The target was a PilT protein domain protein from Pseudomonadota.

Target sequence: MGSGVGPLNFILDTNAVIYLQKGLLDETLPHGRIAISMISEIELRGFPGLVTDQETRLLRFLDSIQIIGLSHDIKEEAIRLRRDHRLKLPDAIIAATAITYGAVLLSNDEHLHGVTGLNCRKLALKQ

Starting antibody Fv, numbered sequentially along each chain: VH: EVQLQESGAELMKPGASVKISCKATGYTFTNYAMEWIKQRPGHSLEWIGEISPRKGKAYYNEKVKGKVTFTADASSNTAYMQLSSLTSEDSAVYYCARGFFLFAYWGQGTTLTVSS VL: DIELTQSPATLSVTPGDSVSLSCRASQSIDNHLHWYQQKSHESPRLLIKYADTLMSGIPSRFSGSGSGTDFTLSINSVETEDFGVYFCQQSYGTQYTFGGGTKLDIK

Co-folded model of the target and the binder:
Amino acid sequence: MGSGVGPLNFILDTNAVIYLQKGLLDETLPHGRIAISMISEIELRGFPGLVTDQETRLLRFLDSIQIIGLSHDIKEEAIRLRRDHRLKLPDAIIAATAITYGAVLLSNDEHLHGVTGLNCRKLALKQ
Amino acid sequence: EVQLQESGAELMKPGASVKISCKATGYTFTNYAMEWIKQRPGHSLEWIGEISPRKGKAYYNEKVKGKVTFTADASSNTAYMQLSSLTSEDSAVYYCARGFFLFAYWGQGTTLTVSS
Amino acid sequence: DIELTQSPATLSVTPGDSVSLSCRASQSIDNHLHWYQQKSHESPRLLIKYADTLMSGIPSRFSGSGSGTDFTLSINSVETEDFGVYFCQQSYGTQYTFGGGTKLDIK
């Protein structure tokens, strides 16, 4: 049972992290356990033209959050999502991660809204 | 319900070391950086640095590097700041705060007095 | 380091007055500017994040505006509980910094 750490509750998609860093979102993350897919880490850190200050802020955030790799179960679910919902590969992996962990995906991507088996919640954005 | 409880006031002599604690409740400790802020009497707030409790990785204000060490114990939900080689310039209130670029929740502050 | 200059240093007002507090950054920080209130013998309290977003539980008489280098905290109809010191803080750079503060005093 370990140290009493609860189940994973929330996954942020890549854009949700961007919104957080740009101040377009509620600063208070949910009180439950929060993670991102390693795909989101790749997209965030791989963005061409990151300047040093932006990269440092991103790395501080990533050091504090759980990053989930690609497991067999996530892979199989991502395959289903690509067939059934025509999701692009990054989105399929991110959604599959949320489904596999039974977590709520925090995302404003409309393509993810109707995905079967995905509990997806929109984030309030600043106007 | 987020609460940050700091250790009590400290009276120290120059040259000593002190370790201030900050116990967090009401959220998942490892999901947020813990920030440390100094305020000398009559002065503004000064960011000292932060620790990411998941990996124990610390980031320091350049001006305090070598003076301060951050640690965190995920099993007790407690962050620590150690100050070394104390001088009168270290007399201040020290706050912990929950991070991510801004400080939404603050500890009550720990008053450190360094006097001969 | 990114310097934040707050003005005025002290502002004396009567309850019911409306006021504006200024924070100027030494370089553009986009919207990465946050405002805090500190009452005597208390910890700071975050009022506004990212220039203009009011924190939950903060009265609507508080508002923030600005981007780039010039930022303003406004209080419409100051109440007696609003007296204290107000600090701005930037999170754009790798070294977070605070302004020197503006003391809001009763006239």

All structures and effects on binding were predicted by computation, and none was measured experimentally.

## Mutant 1

When VH S52R and VL T94R were put into the starting design, the first template, predicted affinity fell sharply. In the template, VH Ser52 lay against target Asp63, while VL Thr94 packed on target Thr56 and hydrogen-bonded through its backbone to Arg60. The mutant could not be placed reliably. Either arginine may have been too bulky, or repelled by target Arg60.

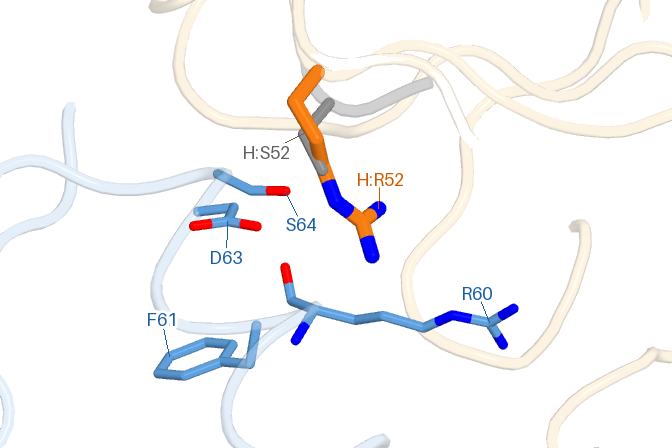
VH S52R near target Arg60, Asp63 and Ser64, with the old side chain gray, the new one orange and target residues blue. The close-ups each come from a single predicted structure, whose polar contacts are dashed; some don't hold up in repeat predictions, and the text doesn't count them.

## Mutant 2

According to the model, VL K49R with VL Y50K likely diminished binding greatly. Framework residue VL Lys49 had hydrogen-bonded to the backbone of target Leu25. VL Tyr50, in CDR-L2, had bonded to the target Leu20 backbone and rested on Lys22 and Gly23. No dependable complex emerged, possibly because positive charge was added near target Lys22 and Lys126.

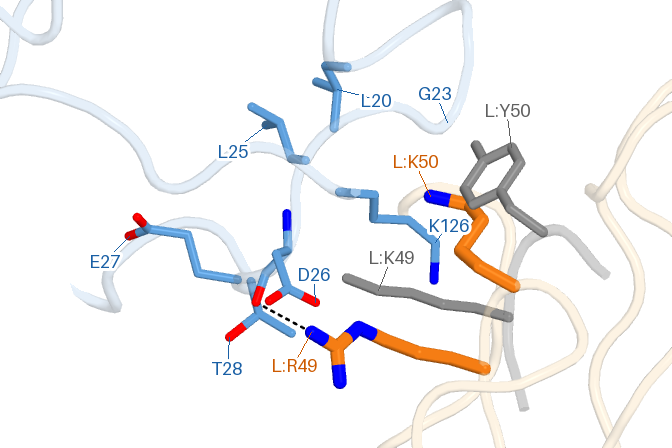
VL K49R and Y50K near target Leu20, Gly23, Leu25 and Lys126.

## Mutant 3

With VH R54N and VL D52G in place, the target was predicted to be engaged less well than by the template. VH Arg54 had packed on target Ile65 and Gln66, and VL Asp52 had formed a salt bridge with target Lys126. The mutant's position was uncertain, but both shorter residues plausibly fell out of reach of these partners.

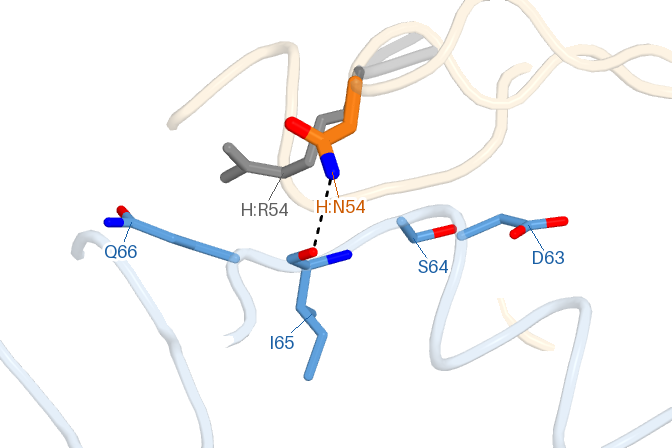
VH R54N near target Asp63, Ser64, Ile65 and Gln66.

## Mutant 4

VH R54W and VL Y96W, applied to the template, yielded a looser predicted binder. VH Arg54 had lain along target Ile65 and Gln66, and VL Tyr96, in CDR-L3, had hydrogen-bonded to target Arg60. The new contacts could not be resolved. Tryptophan lacks both the flexibility of arginine and the hydroxyl of tyrosine, and either loss could have mattered.

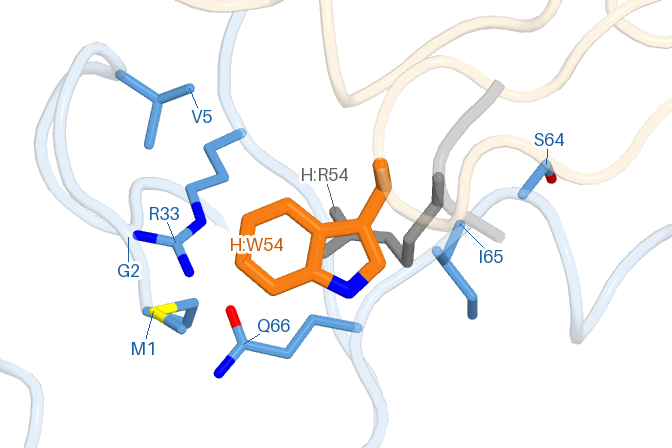
VH R54W near target Arg33, Ser64, Ile65 and Gln66.

## Mutant 5

As far as predicted binding went, VH N31Q with VL T94V was beneficial. In CDR-H1, VH Gln31 kept the packing on target Ile34 and moved its hydrogen bond from the target Gly32 backbone to that of Ile34. VL Val94 retained the threonine's contacts and added packing on target Asp53. The longer amide, the more hydrophobic valine or both may have fitted more closely. This mutant became the template.

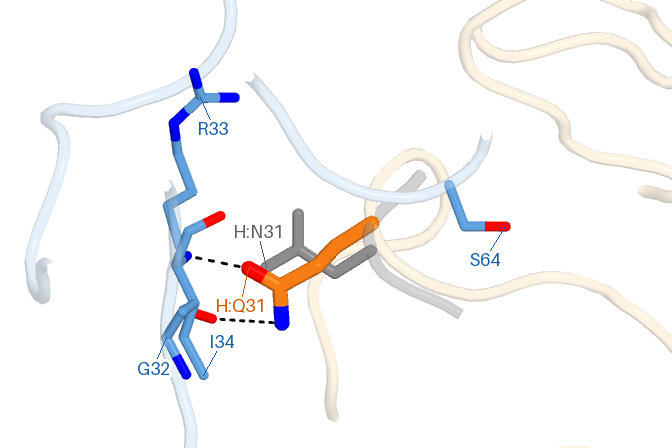
VH N31Q near target Gly32, Arg33 and Ile34.

## Mutant 6

When VH Y59V was introduced, predicted affinity held roughly steady. VH Tyr59 had packed on target Arg60 and hydrogen-bonded to Asp63, whereas valine made no lasting contact. Some neighboring packing also disappeared, but VL Tyr92 and Tyr96 gained packing on target Arg57 and Arg60, respectively, which perhaps compensated. The template was retained.

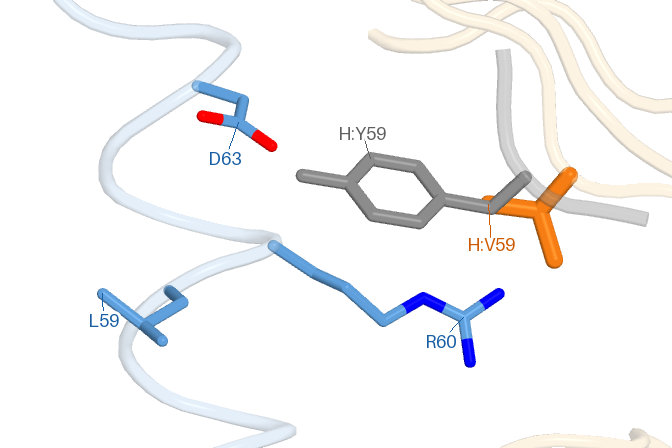
VH Y59V near target Leu59, Arg60 and Asp63.

## Mutant 7

The model indicated that VH G26N with VH Y59K likely weakened binding severely. VH Gly26 had only grazed target His31, and the mutant had no credible placement. Since valine was tolerated at VH 59, losing the tyrosine seemed an insufficient explanation. Lysine may have repelled target Arg60, or replacing the glycine may have strained CDR-H1.

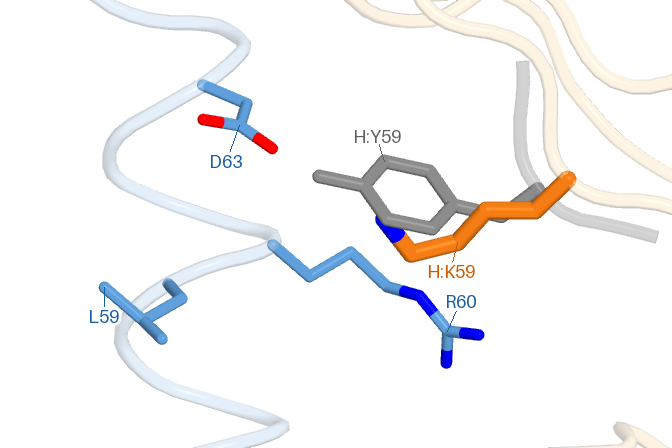
VH Y59K near target Leu59, Arg60 and Asp63.

## Mutant 8

With VH Q31L, VH F101I, VL Y92G and VL Y96A in place, modelled engagement was far worse than the template's. The substitutions removed the VH amide that bonded to target Ile34, the CDR-H3 ring on target Gln21 and Phe61, and the VL hydroxyl that bonded to target Arg60. Glycine may also have loosened the VL backbone bonded to target Arg57. Without a trustworthy complex, these effects could not be separated.

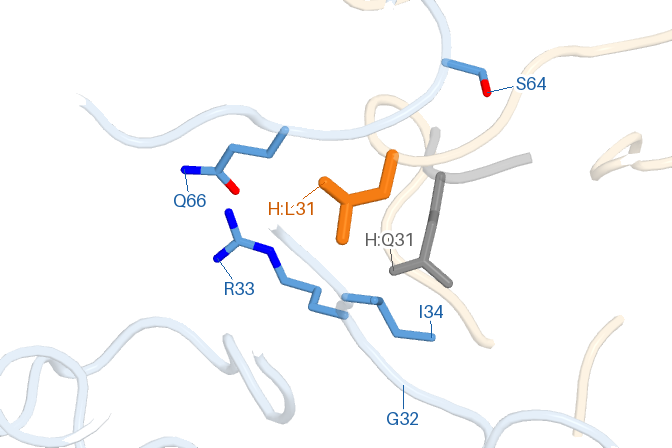
VH Q31L near target Gly32, Arg33 and Ile34.

## Mutant 9

Applying VH S52T and VL G93V yielded a much looser predicted binder. VH Ser52 had nestled against target Asp63 and hydrogen-bonded to its backbone, while VL Gly93 had brushed target Arg57. The mutant's binding mode remained undefined. Both substitutions put branched side chains where small residues had been, suggesting that at least one site lacked room.

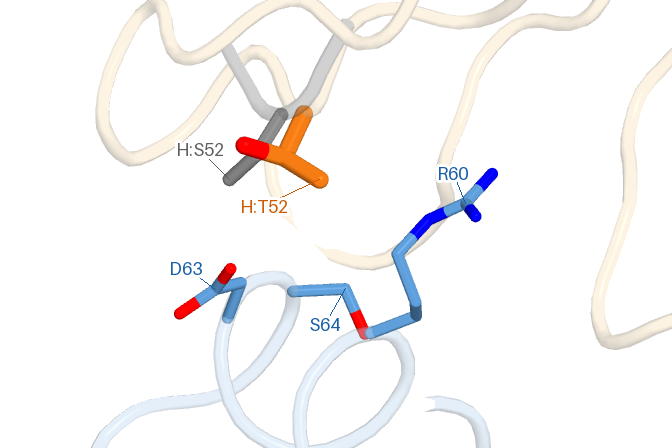
VH S52T near target Arg60, Asp63 and Ser64.

## Mutant 10

For predicted binding, the combination of VH F100Y, VH F101L, VL Y50R and VL Y96I was strongly detrimental. The two VH phenylalanines had together covered target Leu20, Gln21, Leu29 and Phe61. VL Tyr50 had rested on target Lys22 and Gly23, and VL Tyr96 had bonded to target Arg60. No reliable structure was obtained. Features shared with earlier mutants were plausible causes: a cation at VL 50 and aliphatic residues at VH 101 and VL 96.

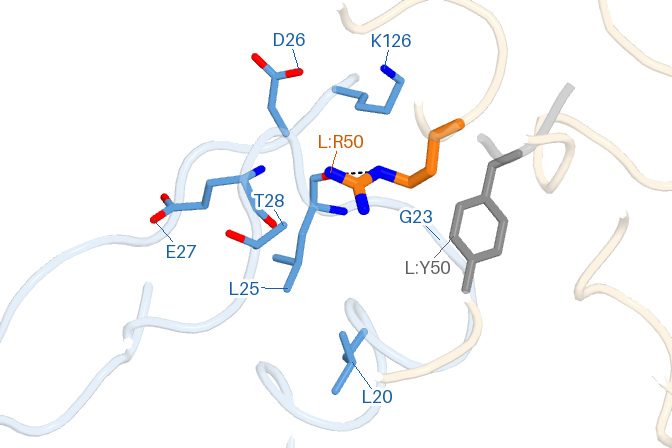
VL Y50R near target Leu20, Gly23, Leu25 and Lys126.

## Mutant 11

When VL Y50E was put into the template, predicted affinity rose. Glutamate gave up the packing on target Lys22, stayed against Gly23 and hydrogen-bonded through its backbone to Lys126. VL His32 took over the Lys22 packing, and VL Asn31 and Lys49 gained bonds to the backbones of target Gly23 and Glu27, respectively. VH Lys57 lost its salt bridge with target Asp63. Negative charge probably suited the nearby target lysines, although Glu50 itself formed no salt bridge. This single substitution was carried forward.

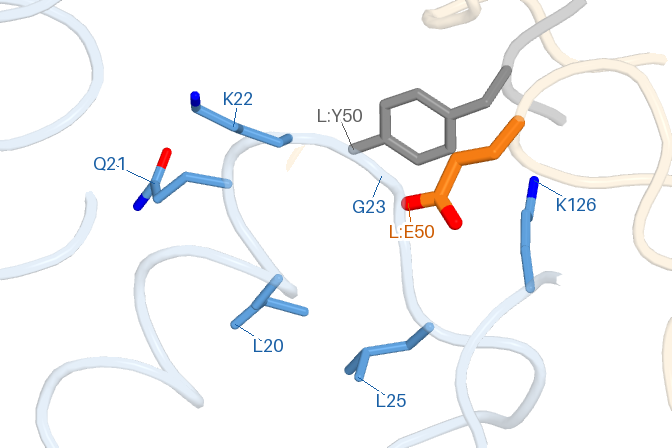
VL Y50E near target Lys22, Gly23 and Lys126.

## Mutant 12

By the model's account, VH F101Y with VL Y92K likely enhanced binding. The VH 101 ring shifted from target Gln21 and Phe61 to Leu20 and Leu29, hydrogen-bonding to the Leu29 backbone, and VH Phe100 gained packing on target Ile65. VL Lys92 bonded through its backbone to target Arg57, which the tyrosine now scarcely reached. The added hydroxyl may have anchored CDR-H3, though its contribution was not isolated. Both substitutions entered the template.

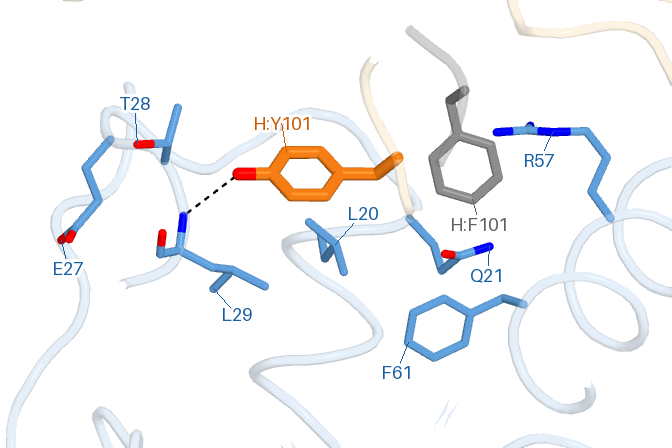
VH F101Y near target Leu20, Gln21, Leu29 and Phe61.

## Mutant 13

With VH F100Y and VH L102A in place, the target was predicted to be engaged about as well as by the template. VH Tyr100 stayed on target Phe61 but exchanged Ile65 for Leu29, and VH Ala102 lost the leucine's marginal contact with target Thr28. VH Tyr101 moved from target Leu20 to Gln21, and the VH Ala33 backbone bonded to target Ser64. Gains and losses apparently balanced, and neither substitution was adopted.

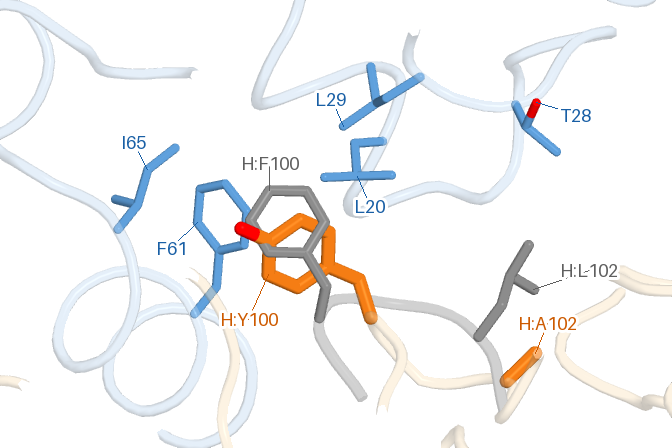
VH F100Y and L102A near target Thr28, Leu29, Phe61 and Ile65.

## Mutant 14

VH T28V and VH T30V, applied together, yielded a tighter predicted binder. VH Val28 packed on target Arg33 as threonine had, and VH Val30 only skimmed target Ser3, Gly4 and Ser64. VH Phe100 traded target Ile65 for Leu20, and VH Trp47 lost its packing on target Arg60. These contacts did not clearly explain the gain. The mutant became the template.

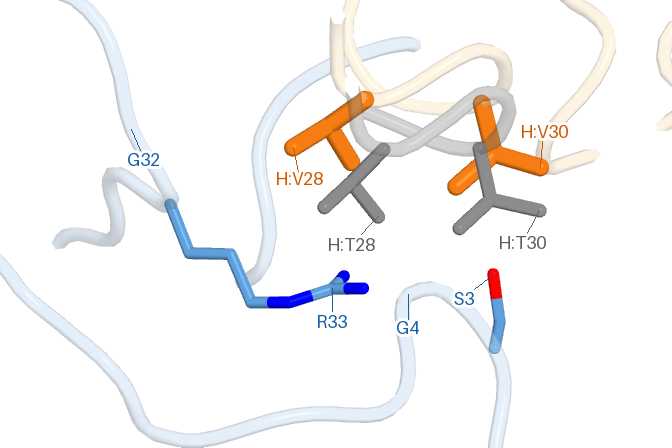
VH T28V and T30V near target Ser3, Gly4, Gly32 and Arg33.

## Mutant 15

In terms of predicted binding, the set of VH A33P, VH F100Y, VH A104E and VL D52N was beneficial. VH Pro33 and Glu104 made only glancing contact with target Ser64 and Thr28, respectively. VH Tyr100 remained on target Leu29 and Phe61, both CDR-H3 tyrosines left Leu20, and VH Tyr101 gained a bond to the target Arg57 backbone. VL Asn52 replaced the salt bridge to target Lys126 with a hydrogen bond. Proline may have stiffened CDR-H1, but no single cause was evident. All four were carried forward.

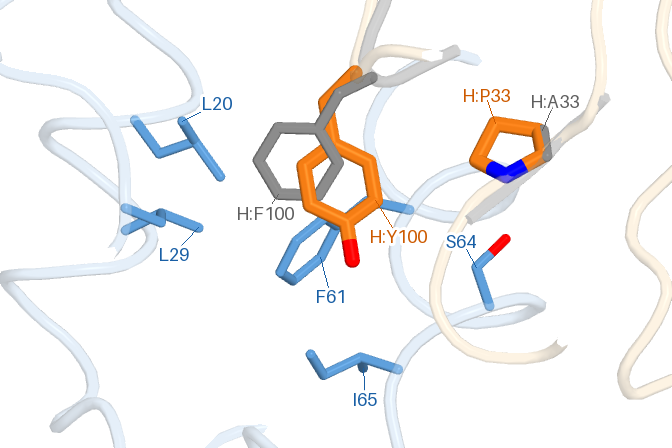
VH F100Y and A33P near target Leu29, Phe61 and Ser64.

## Mutant 16

When VH V28S, VH R54L, VH Y59S and VL N31L were introduced, predicted affinity dropped steeply. VH Leu54 kept only target Ile65, losing Gln66 and the packing and backbone bond at Ser64. VH Ser59 and Ser52 lost their hydrogen bonds to target Asp63, and VL Leu31 could not bond to the target Gly23 backbone. New CDR-H1 contacts, including a backbone bond from VH Ser28 to target His31, apparently failed to offset these polar losses. The template was retained.

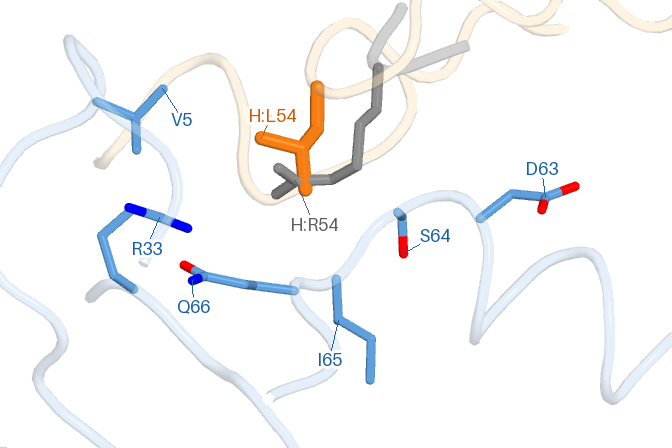
VH R54L near target Asp63, Ser64, Ile65 and Gln66.

## Final design and target preferences

Mutant 15 was the best design, with a confidently modelled interface and far better predicted binding than the starting Fv. It carried VH T28V, T30V, N31Q, A33P, F100Y, F101Y and A104E, and VL Y50E, D52N, Y92K and T94V.

Final sequence: VH: EVQLQESGAELMKPGASVKISCKATGYVFVQYPMEWIKQRPGHSLEWIGEISPRKGKAYYNEKVKGKVTFTADASSNTAYMQLSSLTSEDSAVYYCARGYYLFEYWGQGTTLTVSS VL: DIELTQSPATLSVTPGDSVSLSCRASQSIDNHLHWYQQKSHESPRLLIKEANTLMSGIPSRFSGSGSGTDFTLSINSVETEDFGVYFCQQSKGVQYTFGGGTKLDIK

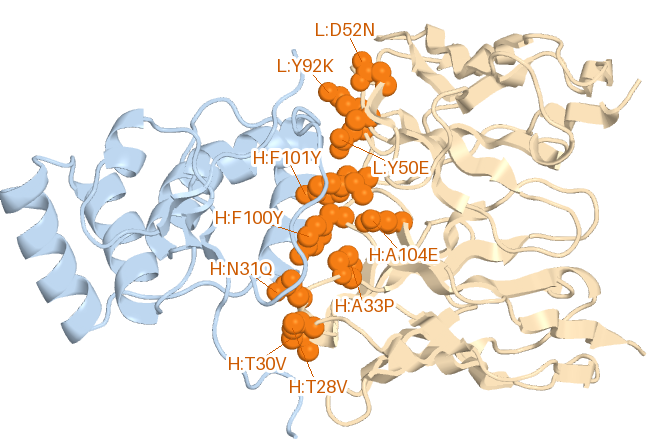
The final complex, with the target pale blue, the binder pale orange and side chains differing from the start as orange spheres.

The predictions favored a binder built around the target helix bearing Arg57, Arg60, Phe61 and Asp63. Target Arg60 was held by acidic VH Glu50, the VL Tyr96 hydroxyl and the backbone of compact VL Val94. Target Asp63 paired with VH Lys55, Lys57 and small Ser52, while the tyrosine at VH 59 could give way to valine. Aromatic residues at VH 100 and 101 covered target Gln21, Leu29 and Phe61. At the edges, long, polar VH Gln31 and Arg54 reached the target backbone around Ile34 and Ser64, respectively. Near target Lys22, Gly23 and Lys126, the model favored glutamate at VL 50, the only gain isolated to one substitution, flanked by hydrogen-bonding residues at VL 31 and 52.

The features to avoid were inferred from combined substitutions and were therefore less certain. The predictions disfavored cations at VL 50, VL 94 and VH 59, larger residues at VH 52 and VL 93, aliphatic residues at VH 31 and 101, and replacement of VH Arg54 or VL Tyr96.